# Designing a minibinder against a PNPOx-family protein: what the F102 patch and its charged rim ask for

The difficulty with this site is that it mixes surfaces with conflicting demands. Aromatic F99 and F102 want greasy or aromatic partners, but acidic D15, E101 and D45 sit close by, along with basic R14, R47 and K52. Strands contribute Y31, L32 and A33, whose backbone can also hydrogen-bond. A binder has to cover the greasy part without putting the wrong charge at the rim.

The target is a pyridoxamine 5'-phosphate oxidase family protein from Micrococcales, possibly one domain of it. The binder is a 64-residue minibinder. Structures and binding changes here are all a model's predictions; nothing was measured.

Target sequence: MDPEQLVAYVRTHRDGVVATLGPDGSPQAAYLALTATDQGALVFDARESSRKITNLRRDPRIAVTVGGDDGTTLQCEGVADLPEGTDRERCGAAYAGTFPEFAGSLEQDGIVLVRVRLTWSRFSDYRE

Starting binder sequence: MTKEEKKEFYEKLKEEFIEAVYSGDKKKAESLLEIMRQFVEDNPDSDIDEEDIKLAFLFYNEMY

A model of the two together, with the target as the first chain:
């Protein structure tokens, strides 16, 4: 799957599971709404005080799975950060484009955007 | 109600829900989300996308 196909797939499904590492290295997962930038980074929002943000500030490694209920899956691994400035604006535009009704969250105190820059991905299609 | 009237009603509920979430009124947001869920269940002939209620729930869950 090339980068444009990955972006389109994620933007179509609009949700997935993210896995972060707890303080003892144990995996912790959350099902949430997410999207992608034109550049192929994944984006989701979260409350800054949440367990997943605490985990990512300590250890930025993250896994993401998208799909699975339509005979296709996308598995991703990457490194997360909390973008600021122009990078945050770019991620926010991607978020607002996929979730226009939730764009107001970008202005709420205590809400952060997470950017996942992918280091590995795998697409599987069992529909063929 | 017509399909269009049902969708308009649902969209107004969703606007109120989103406002309740942003204002921090968790009890109101929960109540509105439940009303929205029930409305979708009660109106299978509507043009309301069932994915929309799932996204609303995911949004609520990330805000609280």

In the starting model, helices 1 and 3 of the binder made the contacts. I18 and Y22 on helix 1 met the E101–Q108 region, while helix 3 ran from K54, near D15, to M63, near R47 and I111. This design was the first incumbent, and each round below changed the incumbent of that moment.

## Helix 3 near D15, helix 1 near F102

Round 1 combined K54Y/L55E. Predicted affinity was far lower, so the start remained the incumbent. Binder K54 had formed a salt bridge with target D15, and L55 had packed against F99 and F102. The model found no reliable placement for the new side chains. A plausible reason is that the pair removed a positive charge beside an acid and put a negative one among aromatics, though the two effects can't be separated.

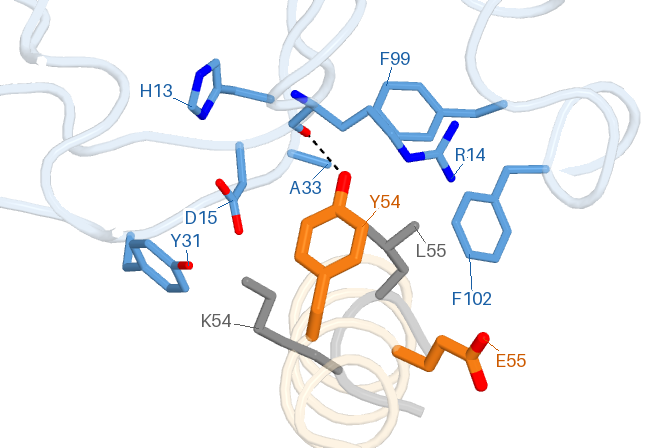
K54Y/L55E, with the old side chains in gray, the new ones in orange and target residues including D15, Y31, F99 and F102 in blue. Each close-up shows one of several predicted models, with close polar atoms joined by dashes; a bond that most other predictions lack is treated as absent in the text.

Round 2 combined I18N/F59V. The pair was predicted to be strongly deleterious and was dropped. I18 on helix 1 had packed on E101 and F102, and F59 on helix 3 had also covered F102. No trustworthy pose came back, but both swaps likely weakened the cover over F102, one by adding polarity and the other by removing an aromatic ring.

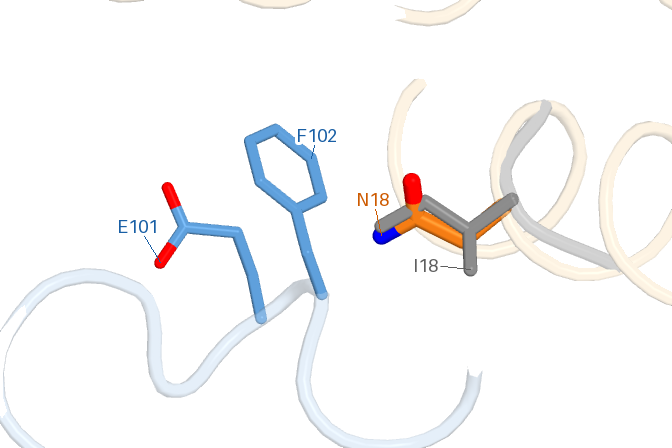
I18N laid onto the earlier design's pose, beside target residues E101 and F102.

Round 3 kept the I18N idea but paired it with another swap, L55M. Predicted binding was reduced, though less drastically than in round 2, and the incumbent stayed. I18 had touched E101 and F102, and L55 had touched F99 and F102. The new contacts could not be placed with confidence. Polar asparagine is a poor match for an aromatic, which may be part of the cost; methionine's share is unknown.

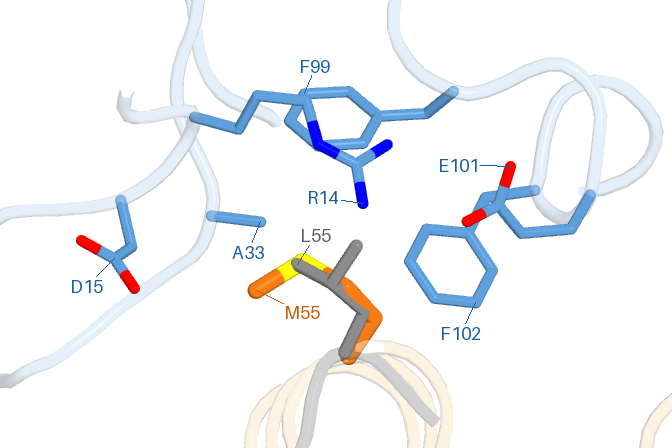
L55M on helix 3, with target residues including R14, F99, E101 and F102.

Round 4 tried F59L/E62D. Predicted affinity fell a long way, and neither swap was kept. F59 had packed on F102, while E62, near the end of helix 3, had packed on L32 and paired its charge with K52. Aspartate keeps that charge on a shorter side chain, so reach may have suffered, but the pose was too uncertain to show it, and leucine came along in the same round.

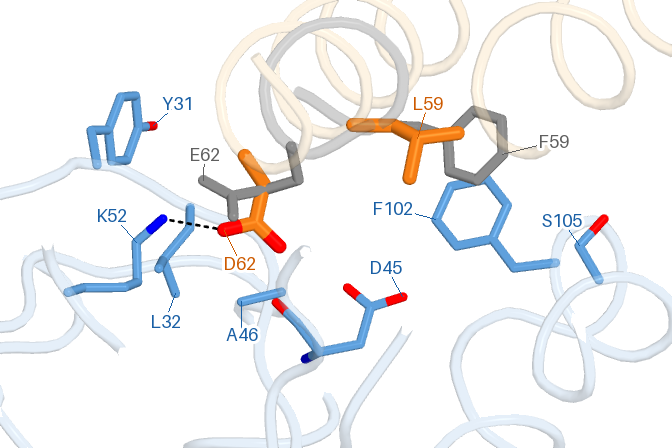
E62D and F59L, with target residues including L32, D45, K52 and F102.

Round 5 joined K14Q/E51N. This was predicted to be strongly deleterious, leaving the start in place. K14 on helix 1 had made only slight contact with E101, and E51 on helix 3 had sat near D15, acid beside acid. Removing E51's charge might have been expected to help. With no dependable pose, the contacts do not explain the large drop or say which swap caused it.

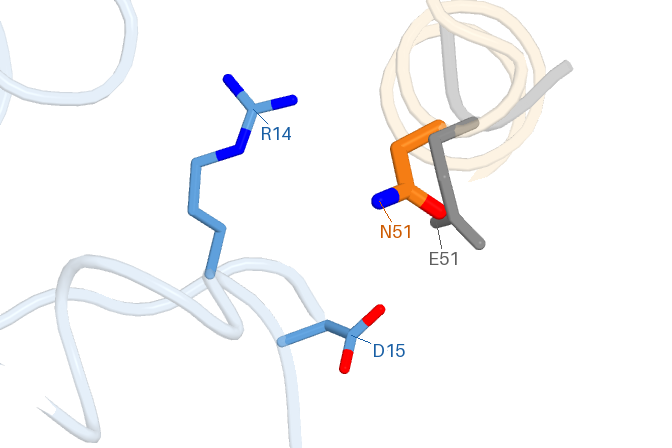
E51N on helix 3, near target residues R14 and D15.

## The strand patch around K52 and D45

Round 6 made one swap, E62Q. Predicted binding was improved, and E62Q became the incumbent. The salt bridge from E62 to K52 was gone, but Q62 still packed on L32, and its side chain now hydrogen-bonded to D45 and to the backbone of A33 and D45. The binder's own backbone at 62 also bonded to K52. Losing a negative charge next to acidic D45 is a likely reason. Nearby, Y22 gained contact with I111, and M63 with D45 and A46.

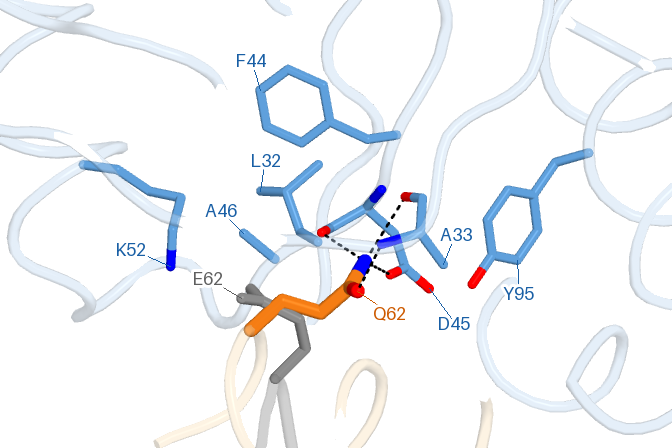
E62Q, with target residues including L32, A33, D45 and K52.

## Helix 1 and the F102 ring

Round 7 tested I18V on that new incumbent. Predicted binding was essentially unchanged, and the swap was not carried forward. V18 still packed on F102 but no longer on E101, and Y64 at the binder's end lost its contact with R47. Valine is only slightly smaller than isoleucine and just as greasy, which probably explains why so little changed.

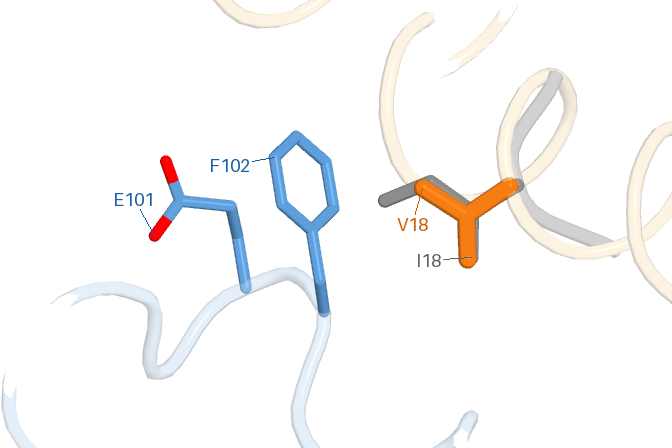
I18V on helix 1, facing target residues E101 and F102.

Round 8 tested F59L by itself. It was predicted to be strongly deleterious, so F59 stayed. L59 still packed on F102, but Y22 on helix 1 moved: it gave up its side-chain bonds to the backbone of F102 and G104 and its packing on G104, and contacted D45 and R47 instead. Leucine has no aromatic ring to set against F102, which may be why the neighborhood rearranged.

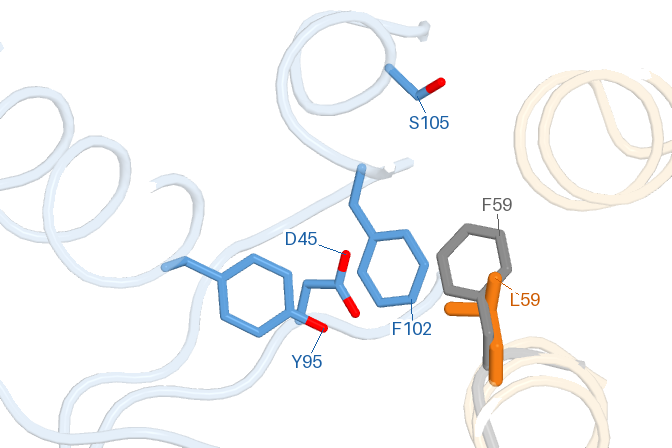
F59L on helix 3, with target residues D45, Y95, F102 and S105.

## D15 and the strand residues Y31 to A33

Round 9 combined K54E/L58A. Predicted affinity was far lower, and the incumbent held. K54 had bridged to D15, and L58, one helical turn further on, had packed on D15, Y31, L32 and A33. No confident arrangement emerged for the pair. The likely trouble is an acid facing an acid, plus a much smaller side chain over the strands, but the round cannot divide the blame.

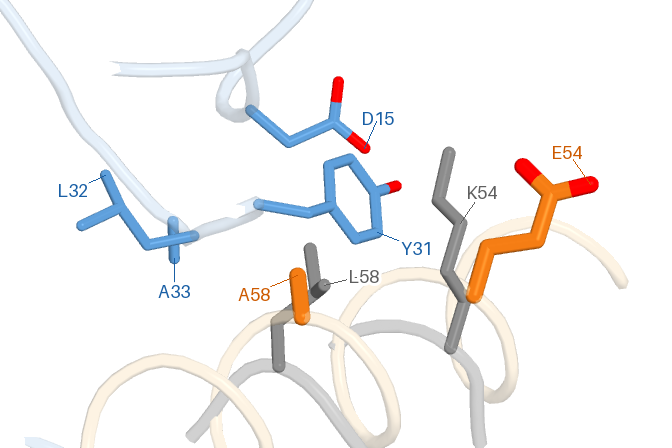
L58A and K54E, with target residues D15, Y31, L32 and A33.

## The loop from F102 to Q108, and Y95

Round 10 paired Y22W/F59H. The combination was predicted to be beneficial, and both swaps joined E62Q in the incumbent. Y22 had bonded to the backbone of F102, G104 and S105; W22 gave that up but packed on F102, G104, S105, Q108 and I111 and bonded to S105. H59 kept contact with F102, added A33, Y95 and F99, and bonded to Y95. Both new residues are aromatic and can also hydrogen-bond, which suits this mixed surface. Neither was tested alone. K14 now formed a salt bridge with E101, while M63 and Y64 lost hydrogen bonds to R47.

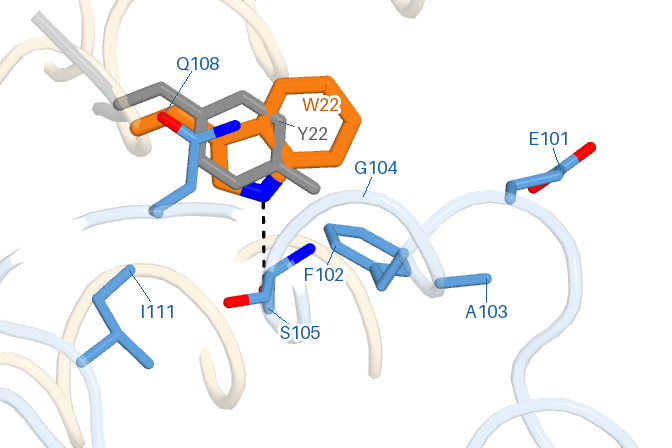
Y22W on helix 1, with target residues including F102, G104, S105, Q108 and I111.

Round 11 tried E11M/L58V. Predicted binding was greatly reduced, and the pair was discarded. Residue 11 had no lasting target contact before or after. V58 still packed on Y31, L32 and A33 but lost D15, and H59 lost its packing on Y95. Valine is smaller than leucine and probably fills this spot less well, although E11M was present too.

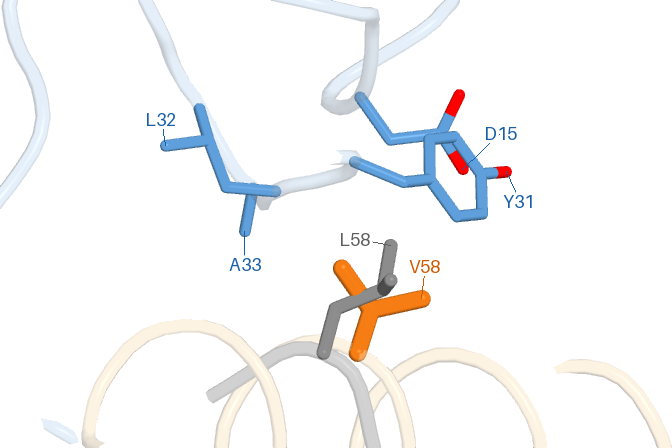
L58V on helix 3, above target residues D15, Y31, L32 and A33.

## The R47 edge and the E101 corner

Round 12 was M63L alone. It was predicted to be strongly deleterious, so M63 remained. M63 had packed on D45, A46, R47 and I111; L63 kept only A46 and I111, though its backbone bonded to R47. On helix 1, V21 lost its own backbone bond to R47. Leucine is less flexible than methionine and may have followed this surface less closely, but the lost contacts look modest for so large a drop.

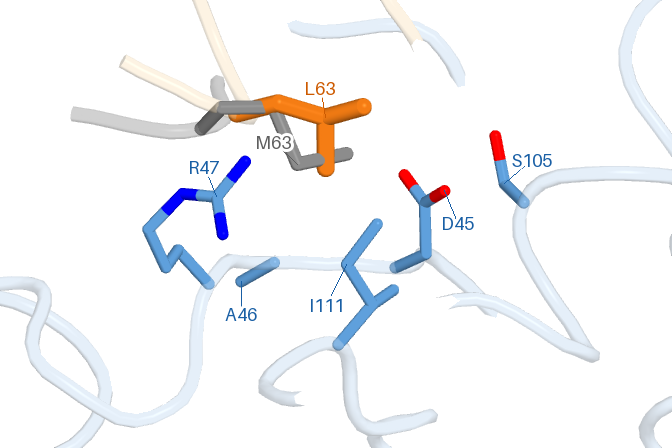
M63L on helix 3, with target residues D45, A46, R47, S105 and I111.

Round 13 tested A56Y. Predicted affinity was lower, and alanine stayed. A56 had only grazed F102, whereas Y56 packed on both E101 and F102. In exchange, K14 lost its salt bridge with E101, F17 lost F102 and I18 lost E101. The large ring probably crowded helix 1 away from contacts it already had.

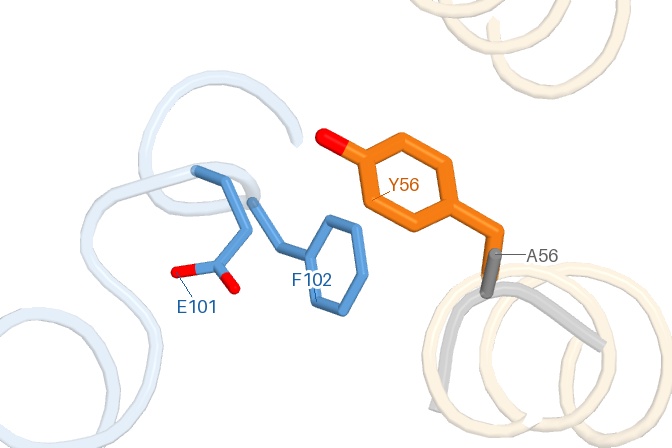
A56Y on helix 3, beside target residues E101 and F102.

Round 14 was K14Q alone. Predicted binding was reduced, and lysine stayed. K14 had held a salt bridge with E101; Q14 still packed on that residue but, being neutral, could not replace the charge pairing. That is the simplest explanation for the loss.

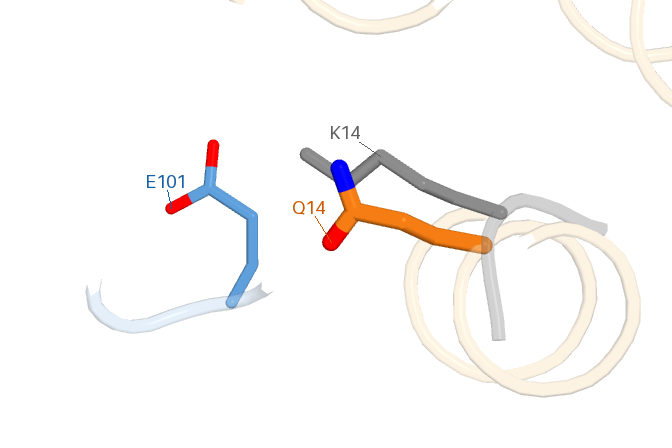
K14Q on helix 1, facing target residue E101.

Round 15 added a second swap to the tyrosine, Q38K/A56Y. The pair was predicted to be deleterious and went no further. Position 38, on helix 2, had no steady target contact with either residue. Y56 again packed on E101 and F102, and the same K14, F17 and I18 contacts disappeared. N61 gained a side-chain bond to the backbone of Y31, but crowding by tyrosine remains the likely problem.

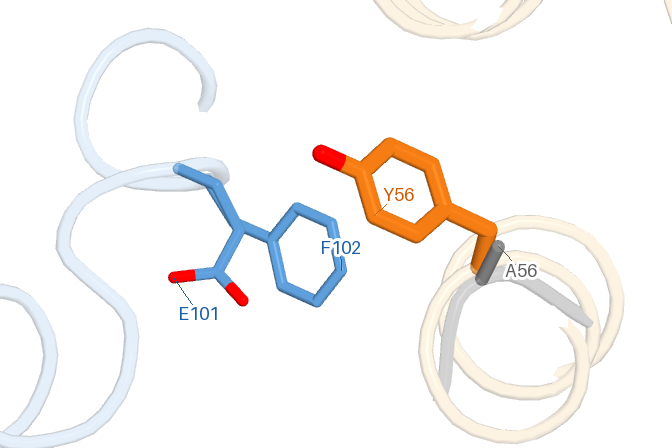
A56Y from the pair Q38K/A56Y, beside target residues E101 and F102.

Round 16 joined A56Y/M63L. Predicted affinity was far lower, and the incumbent was untouched. Y56 now bonded to E101 and packed on F102, yet K14's salt bridge and F17's contact with F102 were lost again. L63 kept D45, A46 and I111 but not its packing on R47. Each swap had already been unfavorable alone, so a poor result together is no surprise.

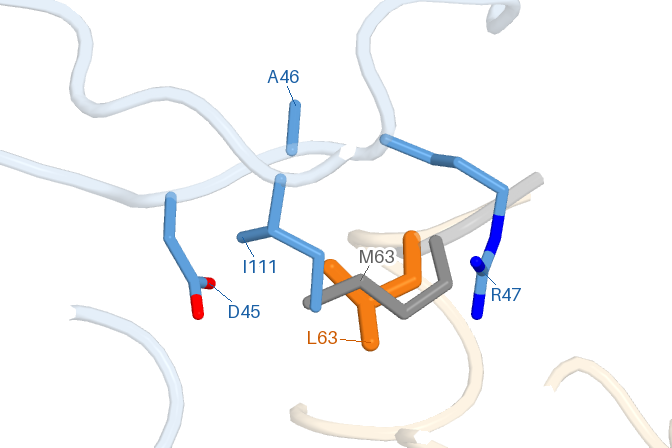
M63L from the pair A56Y/M63L, with target residues D45, A46, R47 and I111.

Round 17 joined Q62A/M63L. Predicted binding was improved, and the pair entered the incumbent. A62 lost all of Q62's side-chain hydrogen bonds, keeping its packing on L32 and its backbone bond to K52. L63 packed on D45, A46 and I111 and formed a backbone-to-backbone bond with R47. W22's backbone also bonded to R47, and L55 regained F99 and F102, while F17 and I18 lost contacts. Since M63L alone had been unfavorable, its effect seems to depend on its neighbor at 62. The contacts don't fully explain why, and Q62A was never tested alone.

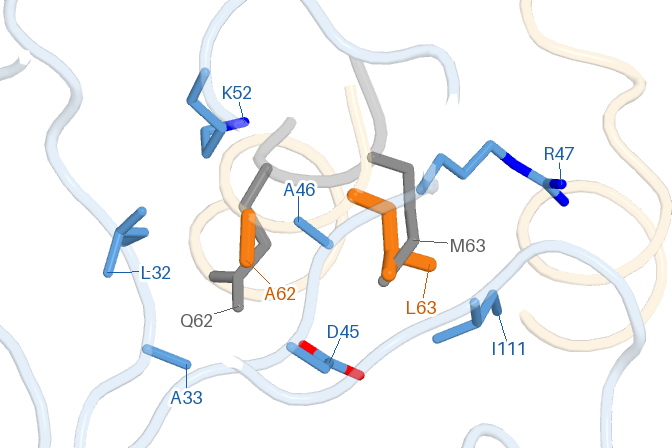
Q62A/M63L at the end of helix 3, with target residues including L32, D45, A46, R47 and K52.

That incumbent is the overall best, with predicted affinity far higher than the start's. It carries Y22W/F59H/E62A/M63L.

Final binder sequence: MTKEEKKEFYEKLKEEFIEAVWSGDKKKAESLLEIMRQFVEDNPDSDIDEEDIKLAFLHYNALY

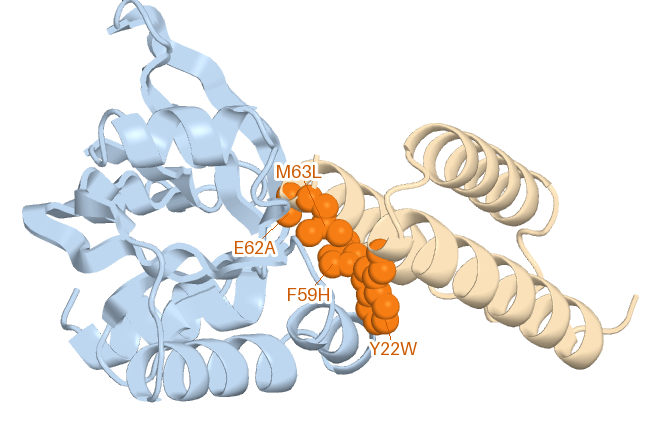
The whole final complex, with the target in pale blue, the binder in pale orange and the side chains that differ from the start as orange spheres.

## What this target wants from a binder

The predictions favor aromatic side chains around F102. At 59, histidine did well alongside Y22W, phenylalanine was serviceable, and leucine was costly even alone. Tryptophan at 22 looks suitable, with the doubt that it arrived together with H59. Position 18 accepted valine in place of isoleucine, while both pairs containing asparagine there did poorly.

Along the strands, keep leucine at 58: the alanine and valine versions both fared badly, though always with a second swap. Lysine at 54 matches D15, and replacements there also failed only in company. Lysine at 14 has clearer support, because losing its charge near E101 was unfavorable by itself. Leucine at 55 suits F99 and F102, but its replacements were never isolated.

Near D45, a neutral residue at 62 is favored over an acid. Glutamine helped alone, and alanine helped when leucine took position 63. Treat 62 and 63 as a unit, since leucine at 63 was harmful beside glutamine. Avoid bulk at 56, where tyrosine gained contacts of its own but cost helix 1 some of its hold. The broader lesson is that a new contact is worth having only if the neighboring ones survive it.